Client: The target is the antirepressor protein C-terminal domain-containing protein from Bacillota, possibly just one domain of it.

Target sequence: MNDVLNVTATQIDDMKHCIGFAIQRVKRGKYKAYRNRYIASDDNRGWDDLVSKGLARKQSFKNGSGENPQLYYLSEEGFRFLGGLLEVKITEMD

Starting nanobody, numbered sequentially: EVQLVESGGGVVQPGGSLRLSCVASRIDVSISTMAWYRQTPGNQRDWLATIGSRGGIRYADSVKGRFTVSRDNAKNTVYLQMNSLRPEDTALYYCRDLDTDYWGQGTLVTVSS

Here is the predicted structure of the unmutated complex.
């Protein structure tokens, strides 16, 4: 069985930041994410762990700052995991 | 200001049990998403369990089956019941309000023979 439910506080905070989560923006138990991106200046160990667990995806970000810019974003499973923790249904806008 | 105060830590033998408490002020735990974490020296804080306002409970795989989160709304308190404790459970244990991101100060649990 995959240990996808073993995450750190920083990883949870980064997932929330990635989608701009704020409790004030939750309506009727739903959050519509106006973004789904986290730009890193290099490979990021915490995000790479989330990718290995299927909670996130990764791609090169040539217009970013830094030595080896990466774009991370949550997968469908990432939305479900984070939404399950927060008791919120998370969807993307558009 | 929100305050979270953990207690109930101590020294226990392997296989033993402890119940941690997290008493909250200036928030209502009955409408909050509350979580437990732990930290060993040199490492990040690991998520252990979450209890949401509607009673949804989730556990990290590392503690599922051994730890139980609960709350007592009348006392504005969240509990972590820890059973079948192992030396690797030795850590500083924190509660957190995931809605406001406030942390408690932590309570130390030592599991040693």
């Amino acid at each position: 069985m995959n240990d996808v439910l073993n995450v750190t506080a920083t990883q949870i905070d980064d997932m929330k930041h990635c989608i701009g989560f704020a409790i004030q923006r939750v309506k009727r138990g739903k959050y519509k994410a106006y973004r789904n991106r986290y730009i890193a200046s290099d490979d990021n160990r915490g995000w790479d762990d989330l990718v290995s667990k299927g909670l996130a995806r990764k791609q090169s970000f040539k217009n970013g700052s830094g030595e080896n810019p990466q774009l991370y974003y949550l997968s469908e499973e990432g939305f479900r995991f984070l939404g399950g923790l927060l008791e919120v249904k998370i969807t993307e806008m558009d | 200001e929100v305050q979270l105060v953990e207690s109930g830590g101590g020294v226990v033998q392997p296989g033993g049990s402890l119940r941690l408490s997290c008493v909250a002020s200036r928030i209502d735990v009955s409408i909050s998403t509350m979580a437990w974490y732990r930290q060993t020296p040199g490492n990040q804080r690991d998520w252990l369990a979450t209890i949401g306002s509607r009673g949804g409970i989730r556990y990290a795989d590392s503690v599922k089956g051994r730890f139980t989160v609960s709350r007592d709304n009348a006392k504005n308190t969240v509990y972590l019941q820890m059973n079948s404790l192992r030396p690797e459970d030795t850590a500083l244990y924190y509660c957190r309000d995931l809605d406001t991101d406030y942390w408690g100060q932590g309570t130390l649990v030592t599991v040693s023979s």

Consultant: Every structure and outcome here comes from computation, not measurement.

Client: Binder S53, in CDR2, hydrogen-bonds through its backbone to target E87. Does S53P improve predicted binding?

Consultant: Yes, predicted binding goes up, making this the best design so far. Proline trades the hydrogen bond for packing against target E87, and its ring may steady the loop.

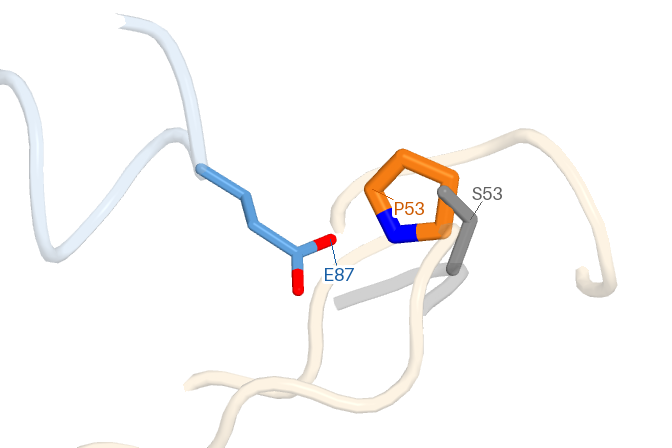
S53P beside target E87, with the old side chain gray, the new one orange and target residues blue. These views use one predicted model apiece and draw its polar contacts as dashes; some don't hold up in repeat predictions, and the text doesn't count them.

Client: Binder R58, in CDR2, rests against target G84 and L85. With R58Y, is the modelled binder less sticky?

Consultant: Yes, far less in the model, which finds no reliable pose. A rigid ring may not fit where flexible arginine lies.

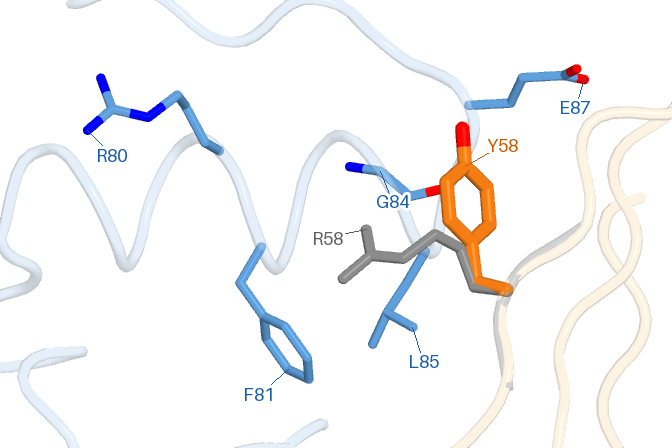
R58Y overlaid on the earlier pose, near target G84 and L85.

Client: Binder P53 packs against target E87. Is P53E a predicted improvement or a liability?

Consultant: A large predicted liability, with no dependable placement. Glutamate probably repels target E87 and gives up proline's rigidity.

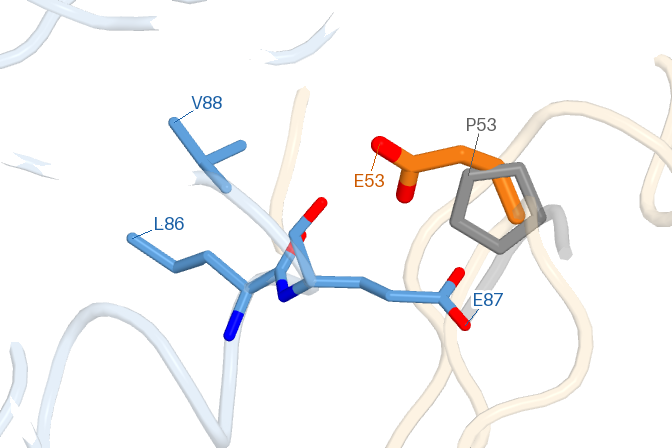
P53E overlaid on the earlier pose, near target L86 and E87.

Client: Binder G52, in CDR2, only grazes target E87. Should G52A bind less or more avidly than the best design so far?

Consultant: Far less avidly, as predicted. Alanine meets target E87 and binder W47 gains contact with target L5, but binder P53 loses its packing and T33 its hydrogen bond. Even a methyl seems to crowd this spot.

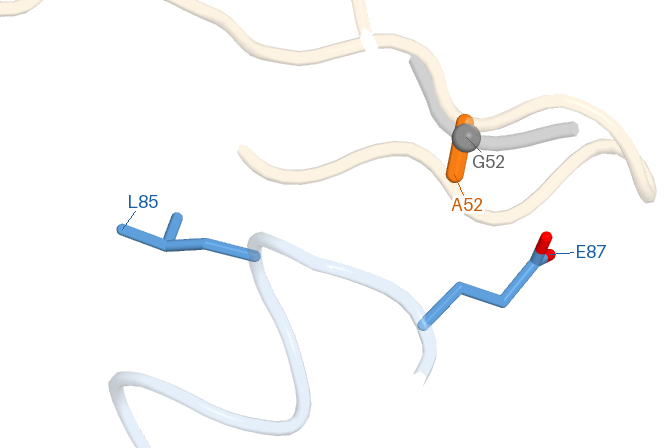
G52A beside target L85 and E87.

Client: Binder T33, in CDR1, hydrogen-bonds to the backbone of target L86. Does T33R raise predicted binding?

Consultant: No, predicted binding is far worse, and the pose is uncertain. Arginine is probably too long to sit so near the target backbone.

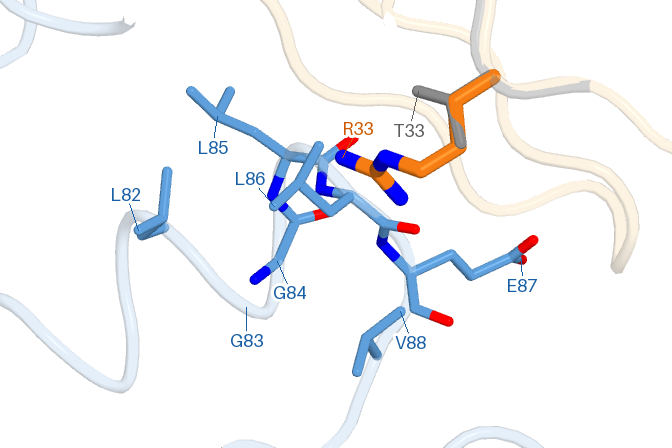
T33R overlaid on the earlier pose, near target L85, L86 and E87.

Client: Does T33E, replacing that same hydrogen-bonding threonine, make the modelled binder less sticky?

Consultant: Yes, far less, with no convincing modelled complex. Both charges fare badly, which suggests this position needs something small and neutral.

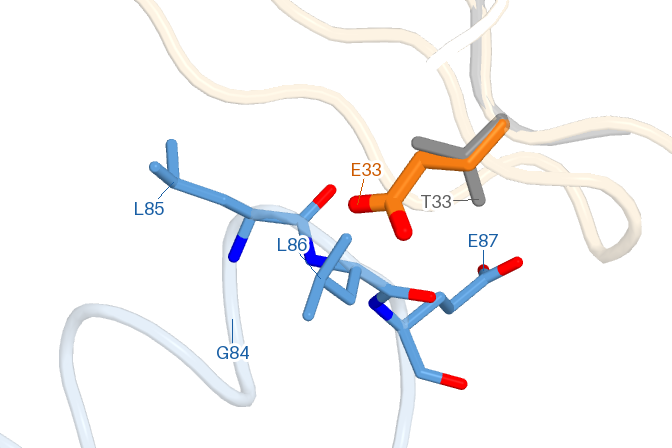
T33E overlaid on the earlier pose, near target L85, L86 and E87.

Client: Binder T50, in CDR2, contacts target L85. Is T50I expected to help or hurt?

Consultant: It's predicted to hurt greatly, and no trustworthy pose emerges. Isoleucine ordinarily suits a leucine neighbor, so its extra bulk or missing hydroxyl may be responsible.

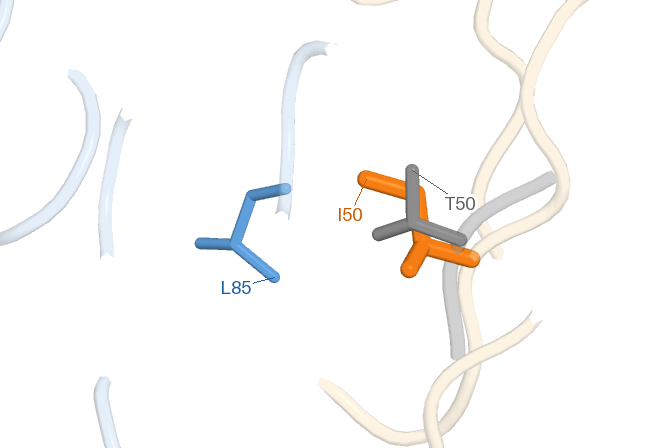
T50I beside target L85.

Client: Binder R96, in CDR3, forms a salt bridge with target D13. Is R96K predicted to bind less or more avidly?

Consultant: Less avidly, by prediction. Lysine makes no lasting target contact. Binder T33 loses its hydrogen bond, and binder D101 loses both its salt bridge to target K16 and its unfavorable proximity to target D13. Arginine's reach and broad tip apparently matter beyond charge.

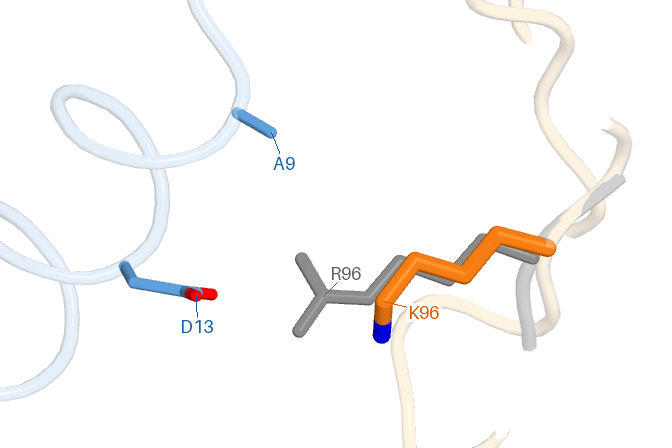
R96K beside target A9 and D13.

Client: Back at binder R58, lying on target G84 and L85, does R58I improve computed binding?

Consultant: No, computed binding falls sharply, leaving no reliable pose. Neither a ring nor a branched chain substitutes, so arginine's length, flexibility or charge probably matters.

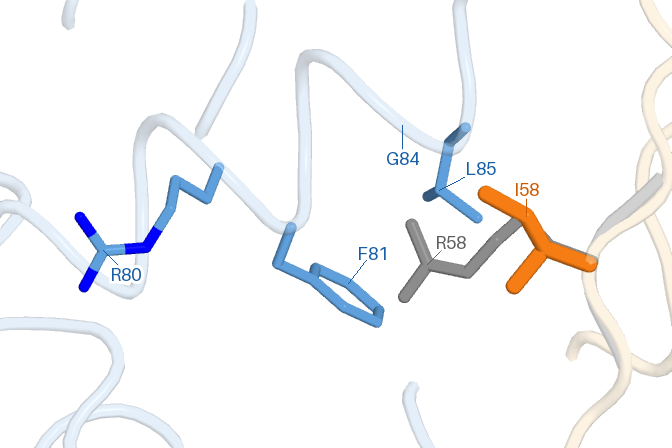
R58I overlaid on the earlier pose, near target G84 and L85.

Client: Binder T33 bonds to target L86's backbone. With T33S, does predicted stickiness drop?

Consultant: No, it's predicted to be stickier, and joins S53P in the best design so far. Serine hydrogen-bonds to the backbones of target L85 and L86 and packs against L86, though binder L98 loses contact there. Dropping the methyl probably lets the hydroxyl settle closer.

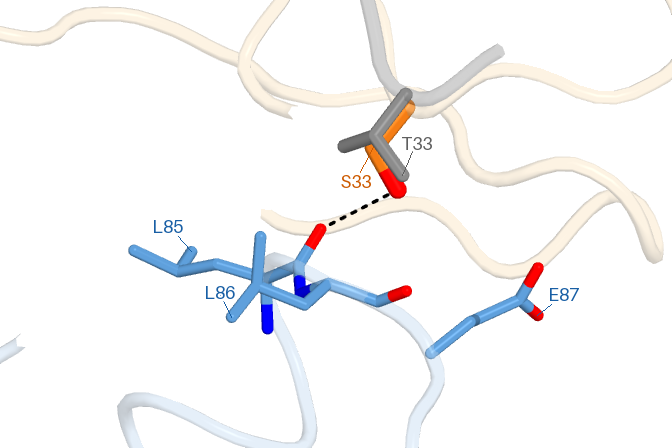
T33S beside target L85, L86 and E87.

Client: Binder G52 just brushes target E87. Is G52K a predicted gain or a liability?

Consultant: A severe predicted liability, with the placement unresolved. Lysine could in principle pair with that glutamate, but there seems to be no room.

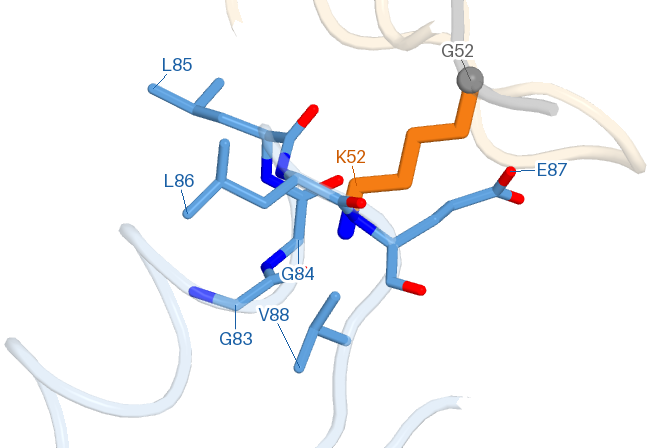
G52K overlaid on the earlier pose, near target L85, L86 and E87.

Client: The backbone of binder G56, in CDR2, hydrogen-bonds to target E87. Should G56E bind less or more avidly?

Consultant: Far less avidly in the prediction, with no credible pose. The loop may need glycine's backbone freedom, and charge repulsion could add to the cost.

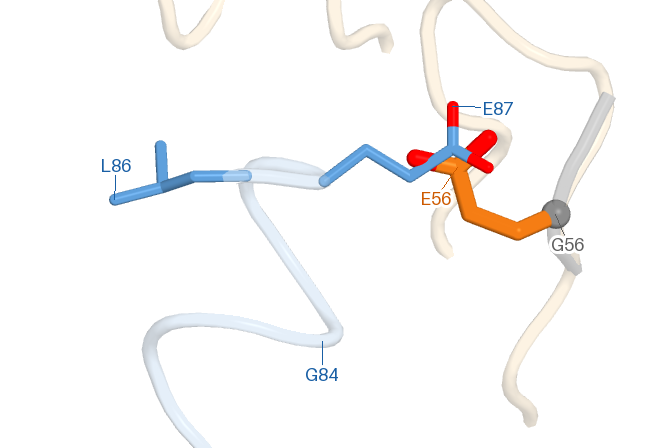
G56E overlaid on the earlier pose, near target G84, L86 and E87.

Client: Does G52R, at the binder glycine skimming target E87, increase predicted binding?

Consultant: No, predicted binding is far worse, and the model cannot place the binder with confidence. Bulk again seems to outweigh complementary charge.

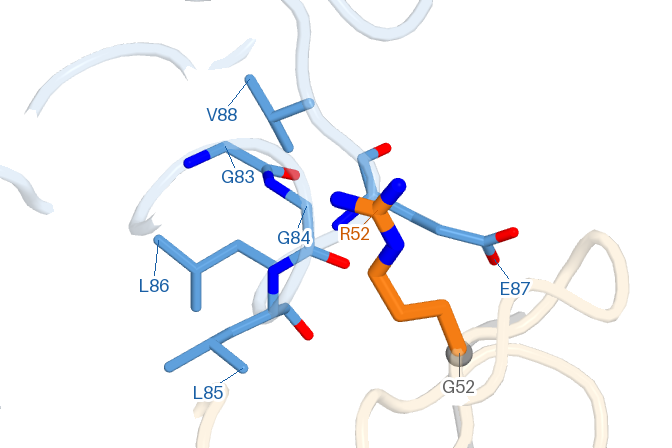
G52R overlaid on the earlier pose, near target L85, L86 and E87.

Client: Binder D99, in CDR3, sits against target I23. Does D99V leave the modelled binder less sticky?

Consultant: No, it's about equally sticky in the model, so aspartate stays. Valine still touches target I23, while binder S33 loses its packing against target L86. The negative charge seems dispensable.

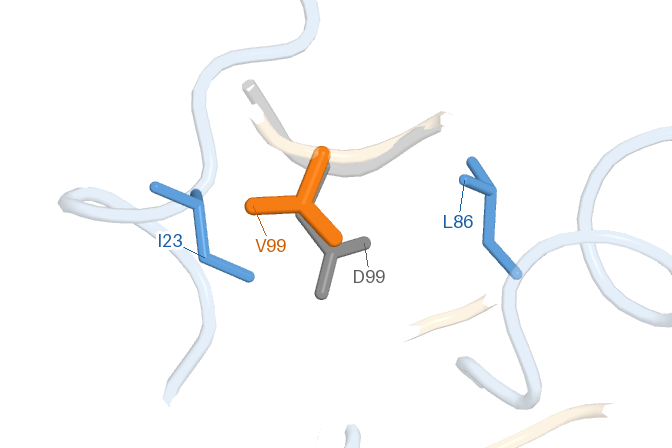
D99V beside target I23 and L86.

Client: Binder P53 leans on target E87. Does P53A help predicted binding or harm it?

Consultant: It harms predicted binding. Alanine restores the backbone hydrogen bond to target E87 but loses the packing, and binder S33 stops packing against target L86. Proline's ring appears more valuable than that bond.

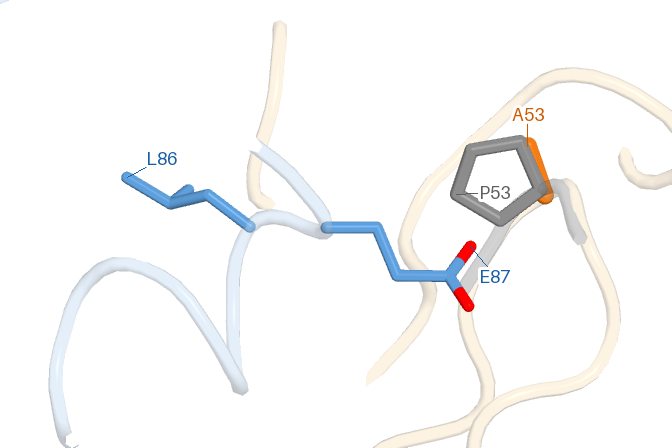
P53A beside target L86 and E87.

Client: Binder G56 offers target E87 a backbone hydrogen bond. Is G56R expected to bind less or more avidly?

Consultant: The prediction is far less avidly. Arginine keeps the bond and packs against target E87, while binder R58 loses contact with target G84. Since either charge does badly, losing glycine is the likelier cause.

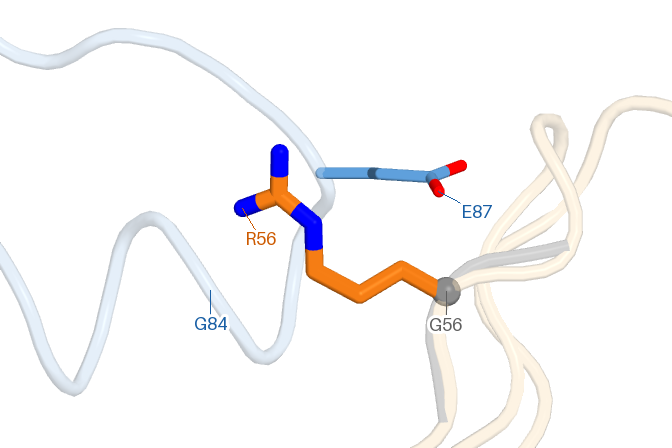
G56R beside target G84 and E87.

Client: Binder D99 touches target I23. Does D99F strengthen predicted binding?

Consultant: Yes, predicted binding rises, and the best design so far now carries S53P, T33S and D99F. Phenylalanine spans target I23 and L86. Binder L98 regains contact with target L86, although binder S33 loses its hydrogen bond there. The ring probably bridges a hydrophobic patch that valine is too short to cover.

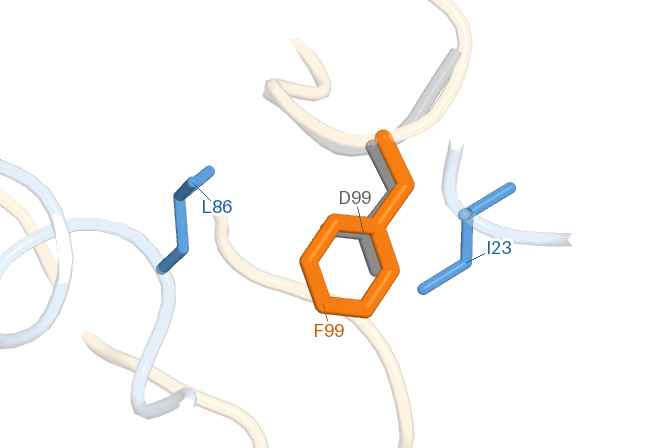
D99F beside target I23 and L86.

Client: With binder F99 in place, G52 still hardly meets target E87. Does G52R now reduce predicted stickiness?

Consultant: Yes, predicted stickiness drops steeply. Arginine hydrogen-bonds to target G84's backbone and packs against target L85 and E87, but binder R54 and G56 each lose a hydrogen bond to E87. The new contacts seem to come at the loop's expense.

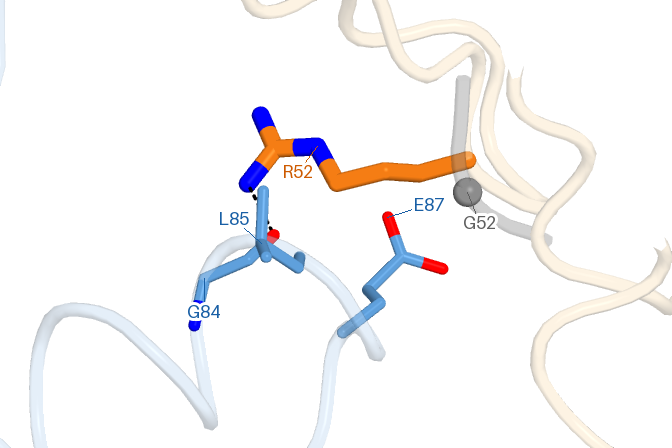
G52R beside target G84, L85 and E87.

Client: Binder G56 still bonds to target E87 through its backbone. Is G56P a predicted improvement or a liability?

Consultant: A predicted liability. Proline packs against target E87, and binder R54 gains a salt bridge to that residue. But proline has no backbone NH to donate and restricts the loop, which probably costs more.

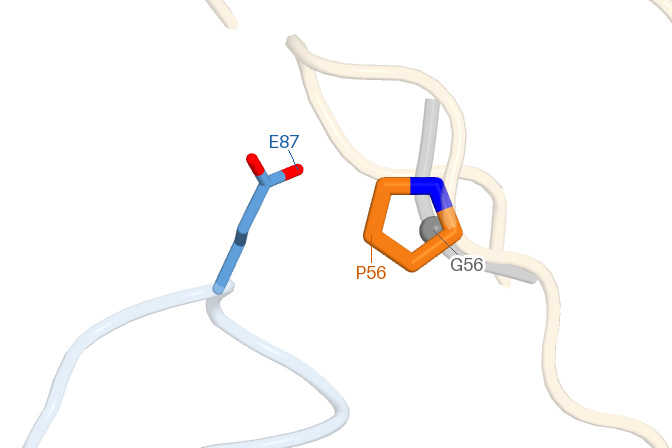
G56P beside target E87.

Client: Which design is best overall?

Consultant: The one with T33S, S53P and D99F. It is predicted to bind far better than the start, with a confidently modelled interface.

Final sequence: EVQLVESGGGVVQPGGSLRLSCVASRIDVSISSMAWYRQTPGNQRDWLATIGPRGGIRYADSVKGRFTVSRDNAKNTVYLQMNSLRPEDTALYYCRDLFTDYWGQGTLVTVSS

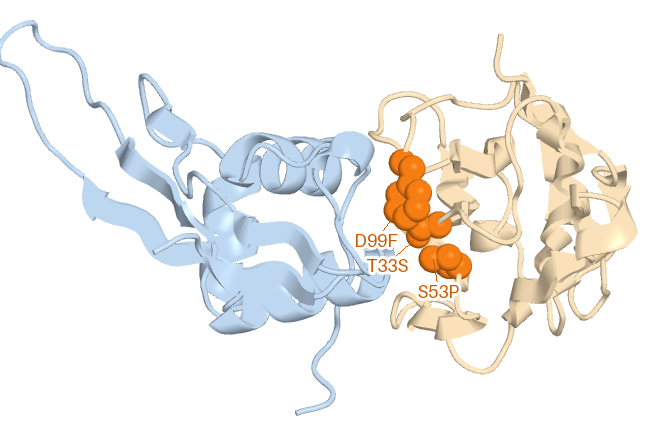
The final complex, with the target pale blue, the binder pale orange and the changed side chains as orange spheres.

Client: What does this target want from a binder?

Consultant: The predictions favor a close fit around target G84 to E87. On the binder, that means a small hydroxyl at 33, threonine at 50, glycines at 52 and 56, proline at 53 and arginine at 58, with R54 hydrogen-bonding to target E87. In CDR3, they favor arginine at 96 for target D13 and a large hydrophobic ring at 99 across target I23 and L86.

Other contacts are present but never varied. Binder D101 pairs with target K16, and binder L98 meets target K16 and L86. In the framework, Y37, Q44, R45, W47, S62 and W103 engage the target between N6 and I12, with W47 also covering target F81 and L85.

The predictions argue against extra bulk at binder 33, 50, 52 and 56, glutamate near target E87, and trading away R58 or R96. Even a complementary charge or an added contact can be a poor bargain when it disturbs the neighboring fit.